The target is the type I secretion C-terminal target domain (VC_A0849 subclass) from Achromobacter.

Target sequence: MLVGENDSTLTKYLDFRKEGYNTVIDVNTQGKLGTQGADQKIVLENVDLTHDAYGQFMNNQAIINDLLQKGKLNVDHG

Starting antibody Fv, numbered sequentially along its heavy (H:) and light (L:) chains: VH: EVQLVESGGGLIQPGGSLRLSCSASEFTLNSHELTWVRQAPGKGLEWVSIIILGIITNYADSVKGRFSISRDDSRNTLYLQMNSLRAEDTAVYYCARAELTDYGEGSDWYFDIWGQGTMVTVSS VL: QSALTQPPSASGSPGQSVTISCTGTRSDVGSYGLVSWYQQHPGKAPKLIISEVSKRPSGVPARFSGSKSGNRASLTVSGLQTEDEADYYCSSEKNFLQPAVFGTGTKVTVL

Modelled complex:
């Protein structure tokens, strides 16, 4: 069993979108994001997680995979 | 062997600050979710904080606003910054690797790797 | 409000079985979800022994088994051995951002 390969599970809980200069993380704390929408919201100010280093759009699954596999800590600390 | 090792505990006065570290060996922290759990002497386990994907954090109400969880991938290390410490924060602090089960309709967290703990004593 | 209730103690002689209950409240989000169990020997870290109600991680003896019915989970230790003397905690998530509500703990004594 590969630990940390639960990216498809996380899409039930998390969705990433850009609003202005910010990334908004829509959260459904019961894992029903697709059927019930978000019940909480986290705003990452002045951070764009929806595009990679080359400016290409990243869908929700790709963002989660990138965060799990590449350690995108520079999103928080530069 | 896959291990987590905590450090940074000690004796501190109320109102003080302390930073705990949790180092991983034989796995990388950036591929996993991580949590802190504490245990006051003679008491049960109490969840403290979680970090998800390195960027989503949450805390128990008893520590919210005073504690901060973070992860440094270059050092493969998890941190817990504890500020404004109180006597009731006295505990052994464990870091643990958190896993999320996917059953389609059912899910839950479980903690499959634990460190040995580091003792924090808050006393005048 | 939310705590998982466990008996404070349980005991048995070597070779016997001990069953520990873990009961959530109906107001406790996640109390009907999956349950994990942790064993803790004195002075040691907790160790996962059951996840997903009934799954044993590699290296956990088959004498440990788990089950759940409604908001009650159970851990059974069959063929009790002296090294099974420890504290046992159940856990269930409250929600995705609050990953654990722990049980009150049960001290198992081997007579």

All structures and binding outcomes here come from computational prediction, and none has been measured.

The first variant changes H:leucine 53 to tyrosine and H:aspartate 102 to asparagine, and is predicted to be severely damaging. In the starting design, H:Leu53 of CDR-H2 nestles among the target's Leu10, Ile64, Leu67 and Leu68, while H:Asp102 of CDR-H3 forms a salt bridge with Lys12. The variant cannot be placed reliably. Tyrosine may be too bulky and polar for that hydrophobic patch, and asparagine gives up the charge.

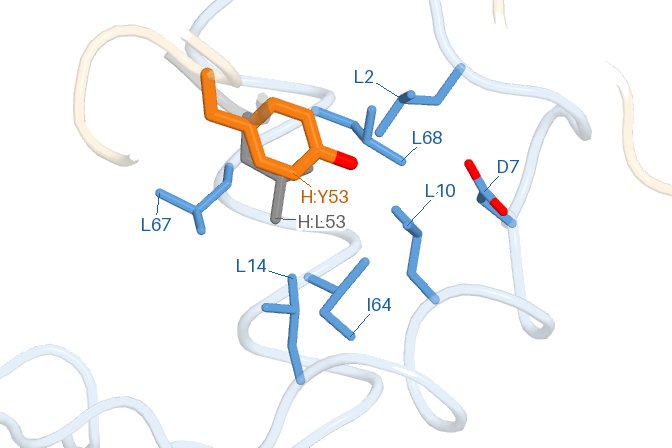
H:leucine 53 to tyrosine near Leu10, Ile64, Leu67 and Leu68, with the old side chain gray, the new one orange and target residues blue. Throughout, dashed lines are the polar contacts of just the one model drawn; the text follows the consensus of the predictions, so the two can differ.

Pairing H:isoleucine 55 to histidine with L:asparagine 95 to leucine is predicted to be highly damaging. H:Ile55 skims a hydrophobic group on the target (Phe16, Ile25, Leu44, Leu49 and Leu67), and L:Asn95 of CDR-L3 rests against Thr29. No dependable binding mode emerges. Histidine's polarity may suit that group poorly, though either mutation could be responsible.

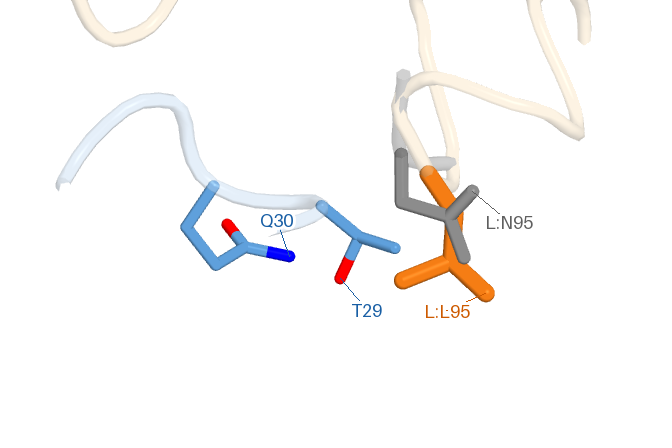
L:asparagine 95 to leucine, overlaid on the earlier pose beside Thr29 and Gln30.

In CDR-L3, L:phenylalanine 96 to asparagine comes with L:leucine 97 to threonine. The predicted effect is severely damaging. L:Phe96 lies against the target's Leu10, Tyr13, Leu14 and Thr29, sharing a backbone hydrogen bond with Thr29, which L:Leu97 also touches. Smaller polar residues probably cannot cover this surface, and the variant's position is uncertain.

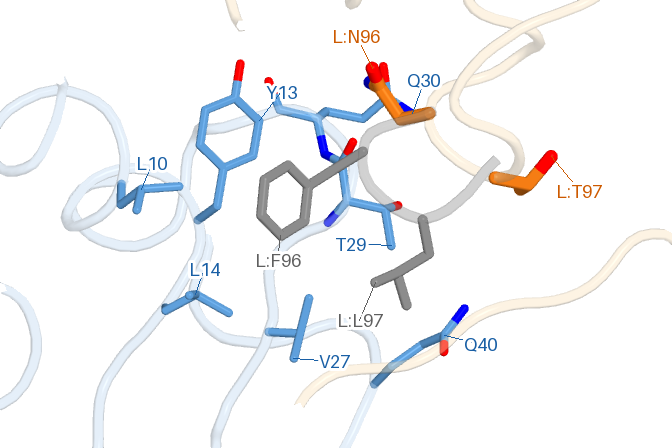
L:phenylalanine 96 to asparagine and L:leucine 97 to threonine, overlaid on the earlier pose near Leu10, Tyr13, Leu14 and Thr29.

H:isoleucine 55 to phenylalanine, together with H:aspartate 102 to asparagine, is predicted to be damaging. The ring makes fuller contact than isoleucine did, reaching the target's Ile25, Leu44, Leu67 and His77, but the binder moves and H:Ile56 loses Ile25. The salt bridge to Lys12 becomes a hydrogen bond, and H:Glu33 ends up near the target's like-charged Glu5. These costs seem to outweigh the added packing.

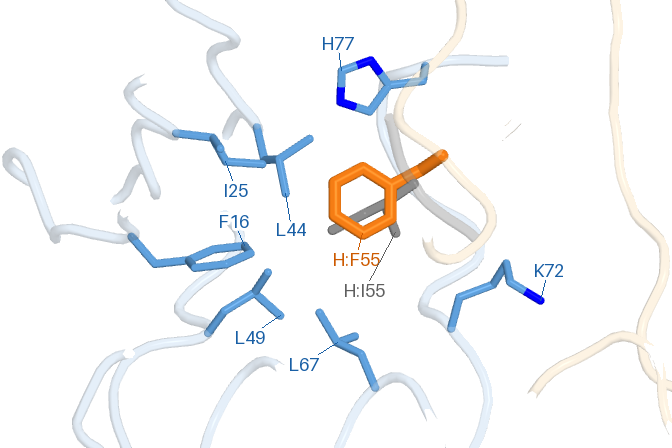
H:isoleucine 55 to phenylalanine among Ile25, Leu44, Leu67 and His77.

A variant with H:asparagine 30 to leucine and L:leucine 97 to serine is predicted to be very damaging. H:Asn30 of CDR-H1 sits against the target's Gly71, and L:Leu97 against Thr29. Serine offers less nonpolar surface, and leucine cannot hydrogen-bond through its side chain, but without a trustworthy model the cause stays open.

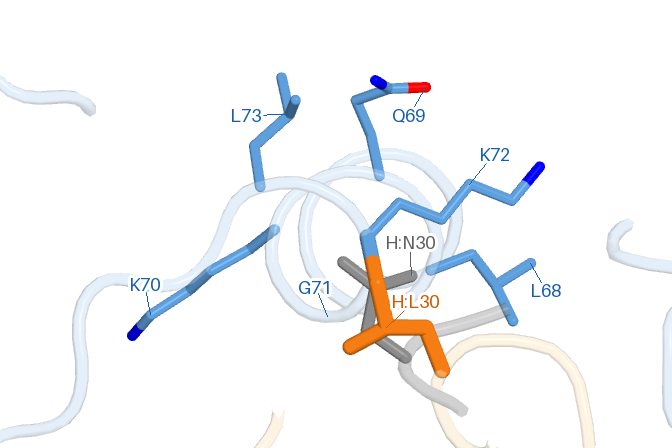
H:asparagine 30 to leucine near Leu68, Gly71 and Lys72.

Changing H:isoleucine 56 to tyrosine and H:arginine 97 to leucine is predicted to be severely damaging. H:Ile56 fits against the target's strand residues Leu14, Ile25 and Ile42, where tyrosine may be too large. H:Arg97 has no lasting contact with the target but could support the base of CDR-H3. The variant finds no convincing placement.

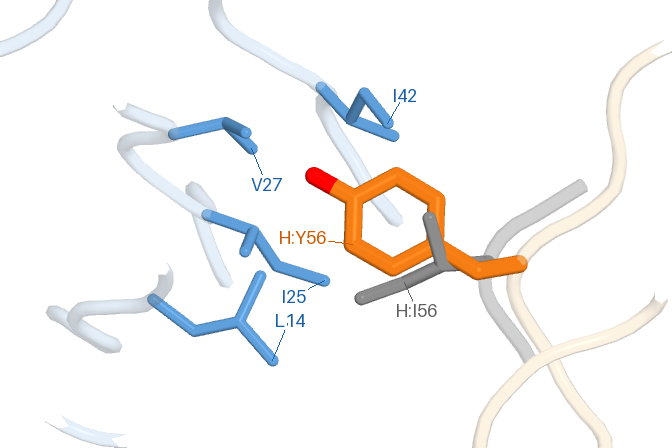
H:isoleucine 56 to tyrosine beside Leu14, Ile25 and Ile42.

The combination of H:leucine 29 to isoleucine and H:threonine 101 to valine is predicted to be advantageous, and becomes the incumbent. Neither position touches the target consistently before or after, so contacts do not explain the gain. An indirect effect on the shapes of CDR-H1 and CDR-H3 is possible.

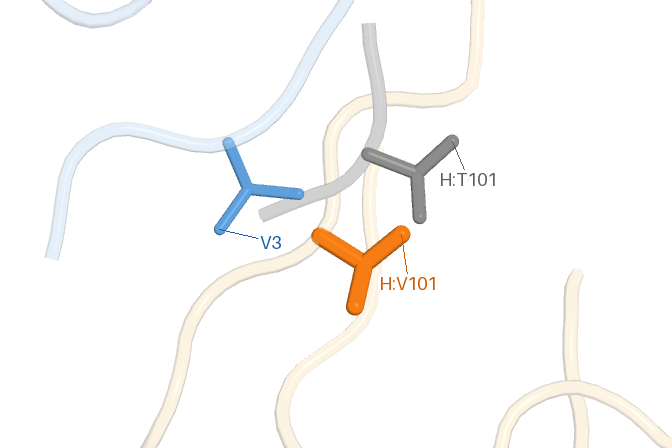
H:threonine 101 to valine near Val3.

On that background, H:histidine 32 to leucine and H:glutamate 33 to serine are introduced in CDR-H1. The pair is predicted to be advantageous and is carried forward as the incumbent. Histidine touched the target's Met1, whereas leucine settles against Val3 and Leu10. Serine gives up glutamate's faint contact with Leu68. CDR-H3 also engages the target's N-terminus: H:Leu100 gains packing and a backbone hydrogen bond with Val3, and H:Val101 meets Leu2. A more hydrophobic, less acidic loop plausibly helps seat this segment, though neither mutation is tested alone.

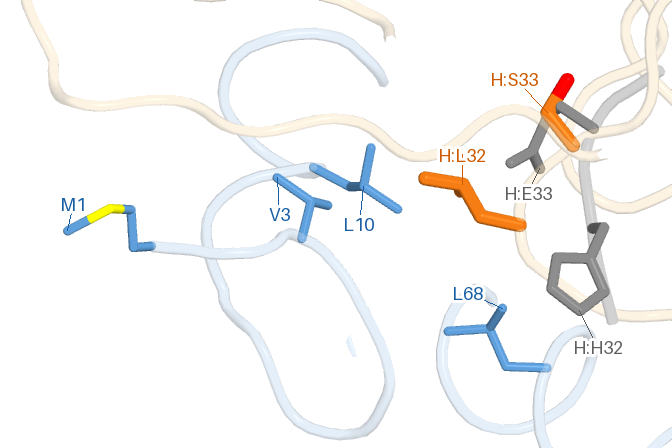
H:histidine 32 to leucine and H:glutamate 33 to serine, with Met1, Val3, Leu10 and Leu68.

H:leucine 100 to tyrosine plus H:glycine 104 to proline is predicted to be damaging. Tyrosine contacts the target's Leu2 and hydrogen-bonds to Tyr13, but lacks leucine's hold on Val3. Proline drops a glancing contact with Lys12. As the binder shifts, H:Leu32 loses Val3 and Leu10, and H:Val101 loses Leu2. The larger ring or the stiffer loop may unsettle the N-terminal segment.

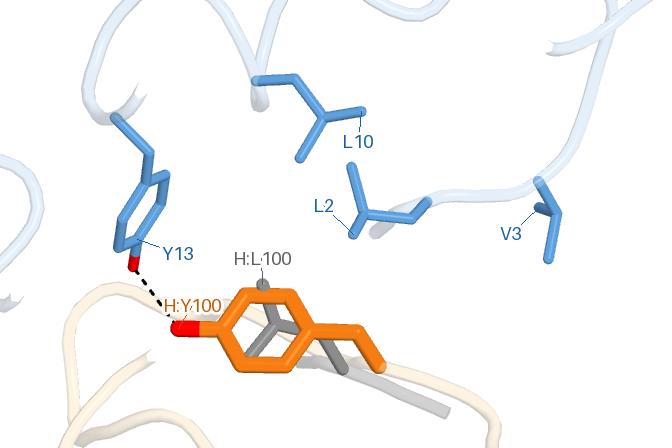
H:leucine 100 to tyrosine near Leu2, Val3 and Tyr13.

With H:glutamate 99 to lysine and H:aspartate 102 to isoleucine, the prediction is strongly damaging. H:Glu99 lay against the target's Leu2, while lysine only brushes Met1 and Val3. Isoleucine touches Thr9 and Leu10 but forfeits aspartate's salt bridge to Lys12, hydrogen bond to Tyr13 and backbone bond to Met1. The binder moves, and H:Leu32 and H:Val101 lose their partners. Nonpolar contact seems a poor substitute for this polar network.

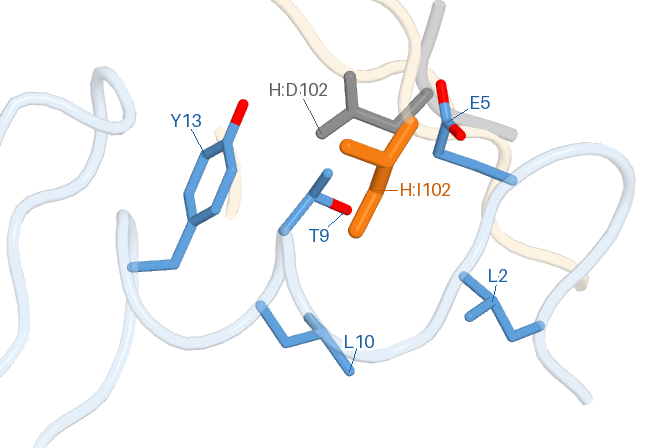
H:aspartate 102 to isoleucine near Thr9, Leu10 and Tyr13, with the old binder overlaid on the new pose.

The next variant carries H:leucine 32 to tyrosine and H:isoleucine 55 to histidine, and is predicted to be severely damaging. Tyrosine leaves the target's Val3 and Leu10 and merely grazes Glu5, while histidine trades Leu67 for Leu44 and Leu49. In the altered pose, H:Leu100 releases Val3 and H:Val101 releases Leu2. An aromatic ring may not fit where leucine did.

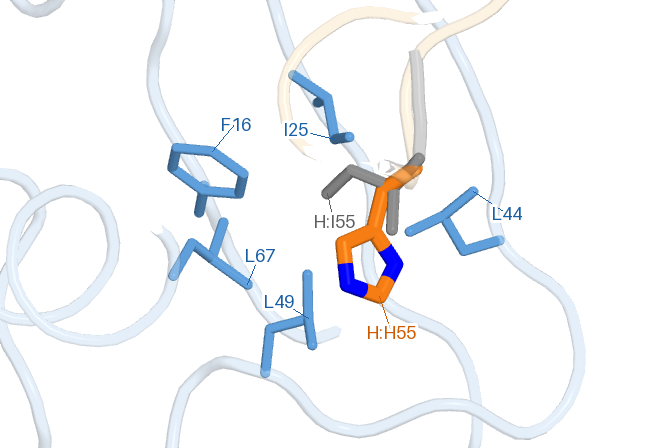
H:isoleucine 55 to histidine among Leu44, Leu49 and Leu67.

Combining H:threonine 28 to leucine with H:phenylalanine 111 to alanine is predicted to be highly damaging. H:Thr28 of CDR-H1 hydrogen-bonds to the backbone of the target's Gly71 and lies against Gly71, Asn74 and Val75. Leucine keeps none of this, and the binder adopts a different pose. Position 111 stays clear of the target, but losing its ring could weaken the support for CDR-H3.

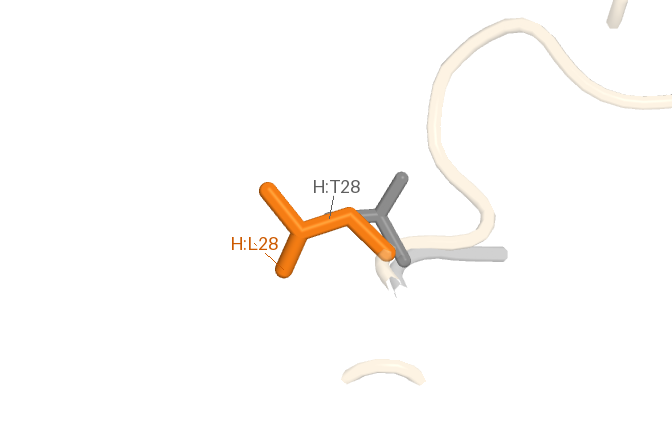
H:threonine 28 to leucine, with the old binder overlaid on the new pose and no target residue near enough to draw.

H:isoleucine 55 to leucine, alongside H:tyrosine 103 to tryptophan, is predicted to be very damaging. Leucine preserves the contact with the target's Leu67, while tryptophan loses tyrosine's light touch on Met1. The binder repositions, bringing H:Ser107 onto Tyr13 but taking H:Leu32 off Val3 and Leu10. That loss may matter, although the local changes do little to explain so large an effect.

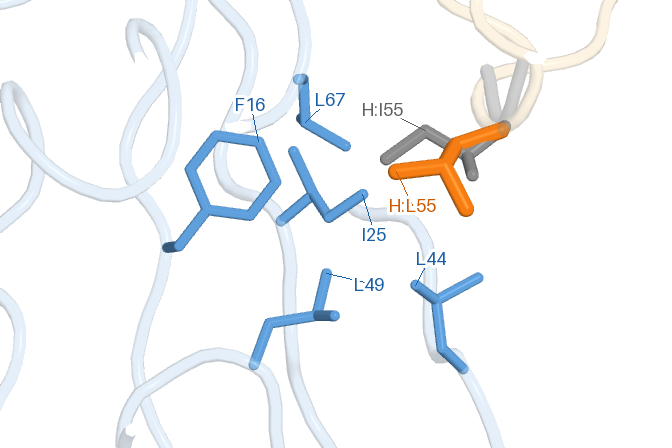
H:isoleucine 55 to leucine near Ile25, Leu44 and Leu67.

For H:serine 31 to proline with H:leucine 53 to serine, the predicted outcome is severely damaging. H:Ser31 grazes the target's Leu68, and H:Leu53 covers Leu67 and Leu68. No credible complex results. Proline may distort CDR-H1, and serine, like tyrosine before it, brings a hydroxyl to a patch that appears to prefer an aliphatic partner.

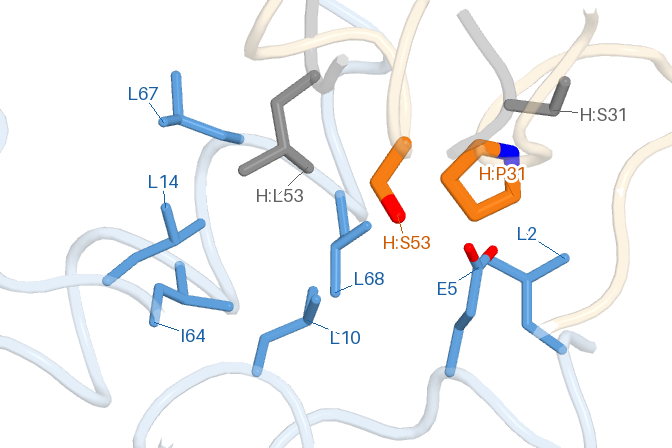
H:serine 31 to proline and H:leucine 53 to serine near Ile64, Leu67 and Leu68.

Mutating H:asparagine 30 to alanine and L:phenylalanine 96 to arginine is predicted to be highly damaging. H:Asn30 only skims the target's Leu68 and Gly71, whereas L:Phe96 fills the site formed by Leu10, Tyr13, Leu14 and Thr29. The variant's placement is unreliable. Putting a charge into that largely nonpolar site is the likelier cause.

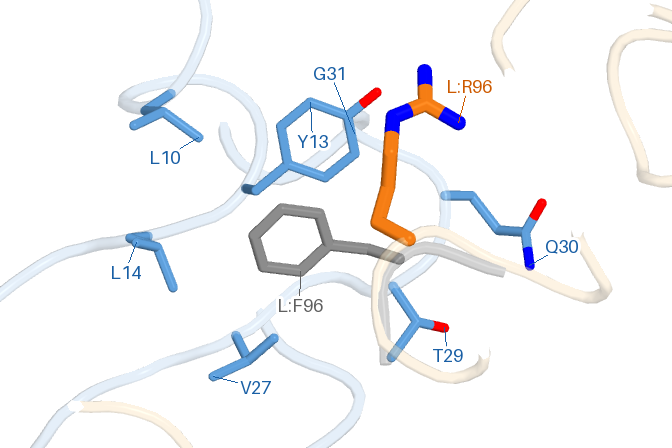
L:phenylalanine 96 to arginine, overlaid on the earlier pose near Leu10, Tyr13, Leu14 and Thr29.

H:threonine 28 to leucine returns, now with L:asparagine 95 to glutamate, and the pair is predicted to be damaging. Glutamate maintains the contact with the target's Thr29. Leucine, lacking a hydroxyl, again loses the hydrogen bond to Gly71 and the surrounding packing. A new contact between framework residue H:Asp73 and the target's Asn74 apparently does not compensate.

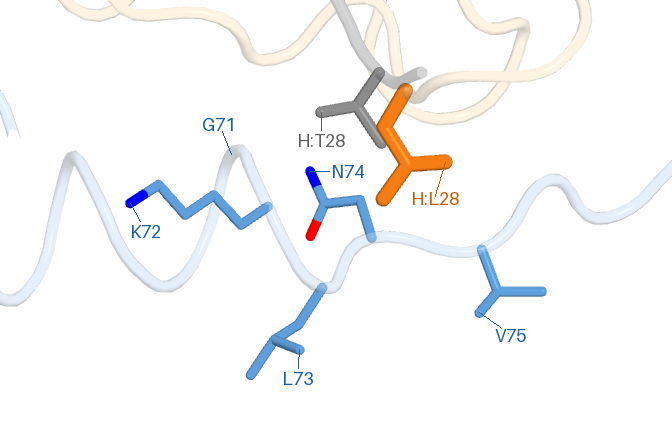
H:threonine 28 to leucine beside Gly71, Asn74 and Val75.

A variant bearing H:leucine 32 to phenylalanine and L:phenylalanine 96 to valine is predicted to be severely damaging. Like tyrosine, phenylalanine at H:32 fails to engage the target's Val3 and Leu10. Valine keeps Tyr13 and the backbone bond to Thr29, but no longer reaches Leu10 or Leu14. The binder slides, gaining contacts with Leu68 and Thr9 while CDR-H3 loses its backbone bonds to Met1 and Val3 and H:Val101 leaves Leu2. Size seems to matter at both positions, beyond hydrophobicity.

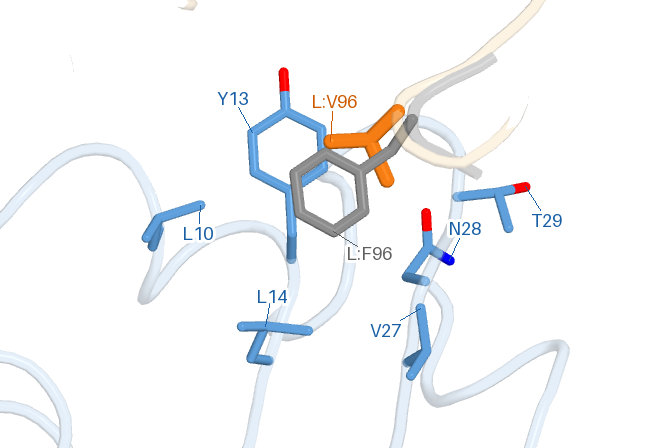
L:phenylalanine 96 to valine near Leu10, Tyr13, Leu14 and Thr29.

Together, H:leucine 34 to tyrosine and L:asparagine 95 to glycine are predicted to be damaging. Neither side chain at H:34 engages the target. Glycine only brushes Thr29 and Gln30, and although L:Lys94 gains a backbone hydrogen bond to Gln30, H:Val101 loses Leu2. Crowding beneath CDR-H1 or a looser CDR-L3 could be responsible.

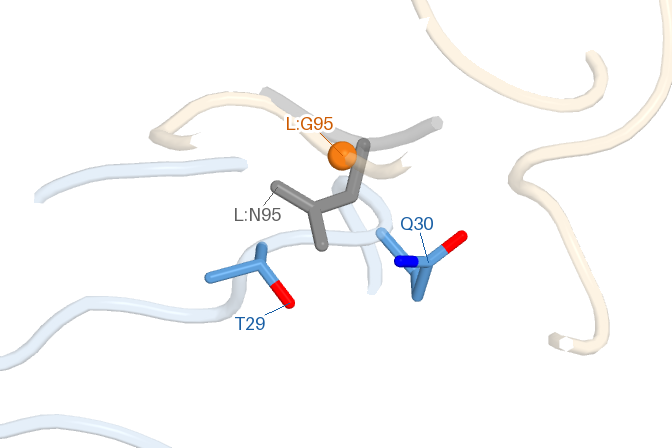
L:asparagine 95 to glycine beside Thr29 and Gln30.

The best design overall is the incumbent, which carries H:leucine 29 to isoleucine, H:histidine 32 to leucine, H:glutamate 33 to serine and H:threonine 101 to valine. It is predicted to be strongly advantageous relative to the start, with a confidently modelled interface.

Final sequence: VH: EVQLVESGGGLIQPGGSLRLSCSASEFTINSLSLTWVRQAPGKGLEWVSIIILGIITNYADSVKGRFSISRDDSRNTLYLQMNSLRAEDTAVYYCARAELVDYGEGSDWYFDIWGQGTMVTVSS VL: QSALTQPPSASGSPGQSVTISCTGTRSDVGSYGLVSWYQQHPGKAPKLIISEVSKRPSGVPARFSGSKSGNRASLTVSGLQTEDEADYYCSSEKNFLQPAVFGTGTKVTVL

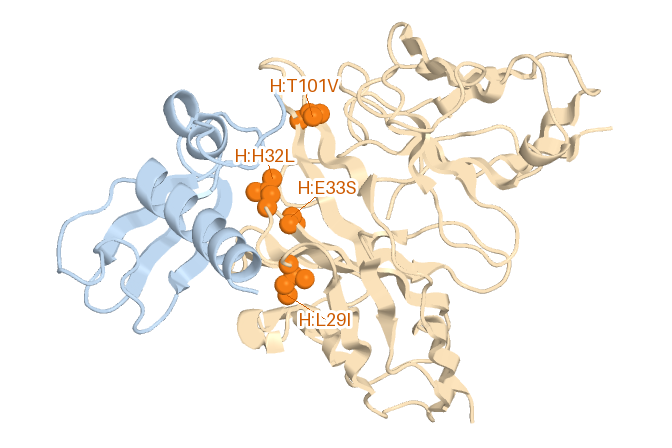
The final complex, with the target pale blue, the binder pale orange and side chains that differ from the start as orange spheres.

Against this target, the predictions favor well-fitted hydrophobic side chains backed by specific polar bonds. The target's N-terminus is best served by H:Leu32 against Val3 and Leu10, H:Leu100 against Val3, and H:Glu99, H:Val101 and H:Tyr110 around Leu2, with CDR-H3 backbone bonds to Met1 and Val3. Aliphatic residues suit CDR-H2, where H:Leu53 and H:Ile55 meet Leu67 and H:Ile56 meets Leu14, Ile25 and Ile42. The site around Leu10, Tyr13 and Leu14 favors the ring of L:Phe96, flanked by L:Asn95 and L:Leu97 at Thr29. The preferred polar anchors are an acid at H:102 for Lys12 and Tyr13, and a small hydroxyl side chain at H:28 for Gly71.

The predictions argue against aromatic rings at H:32, H:53, H:55, H:56 and H:100, smaller or charged residues at L:96, and removing either polar anchor. New contacts do not appear to repay a loosened hold on the target's N-terminus. Because every variant pairs two mutations, these preferences for single positions remain inferences.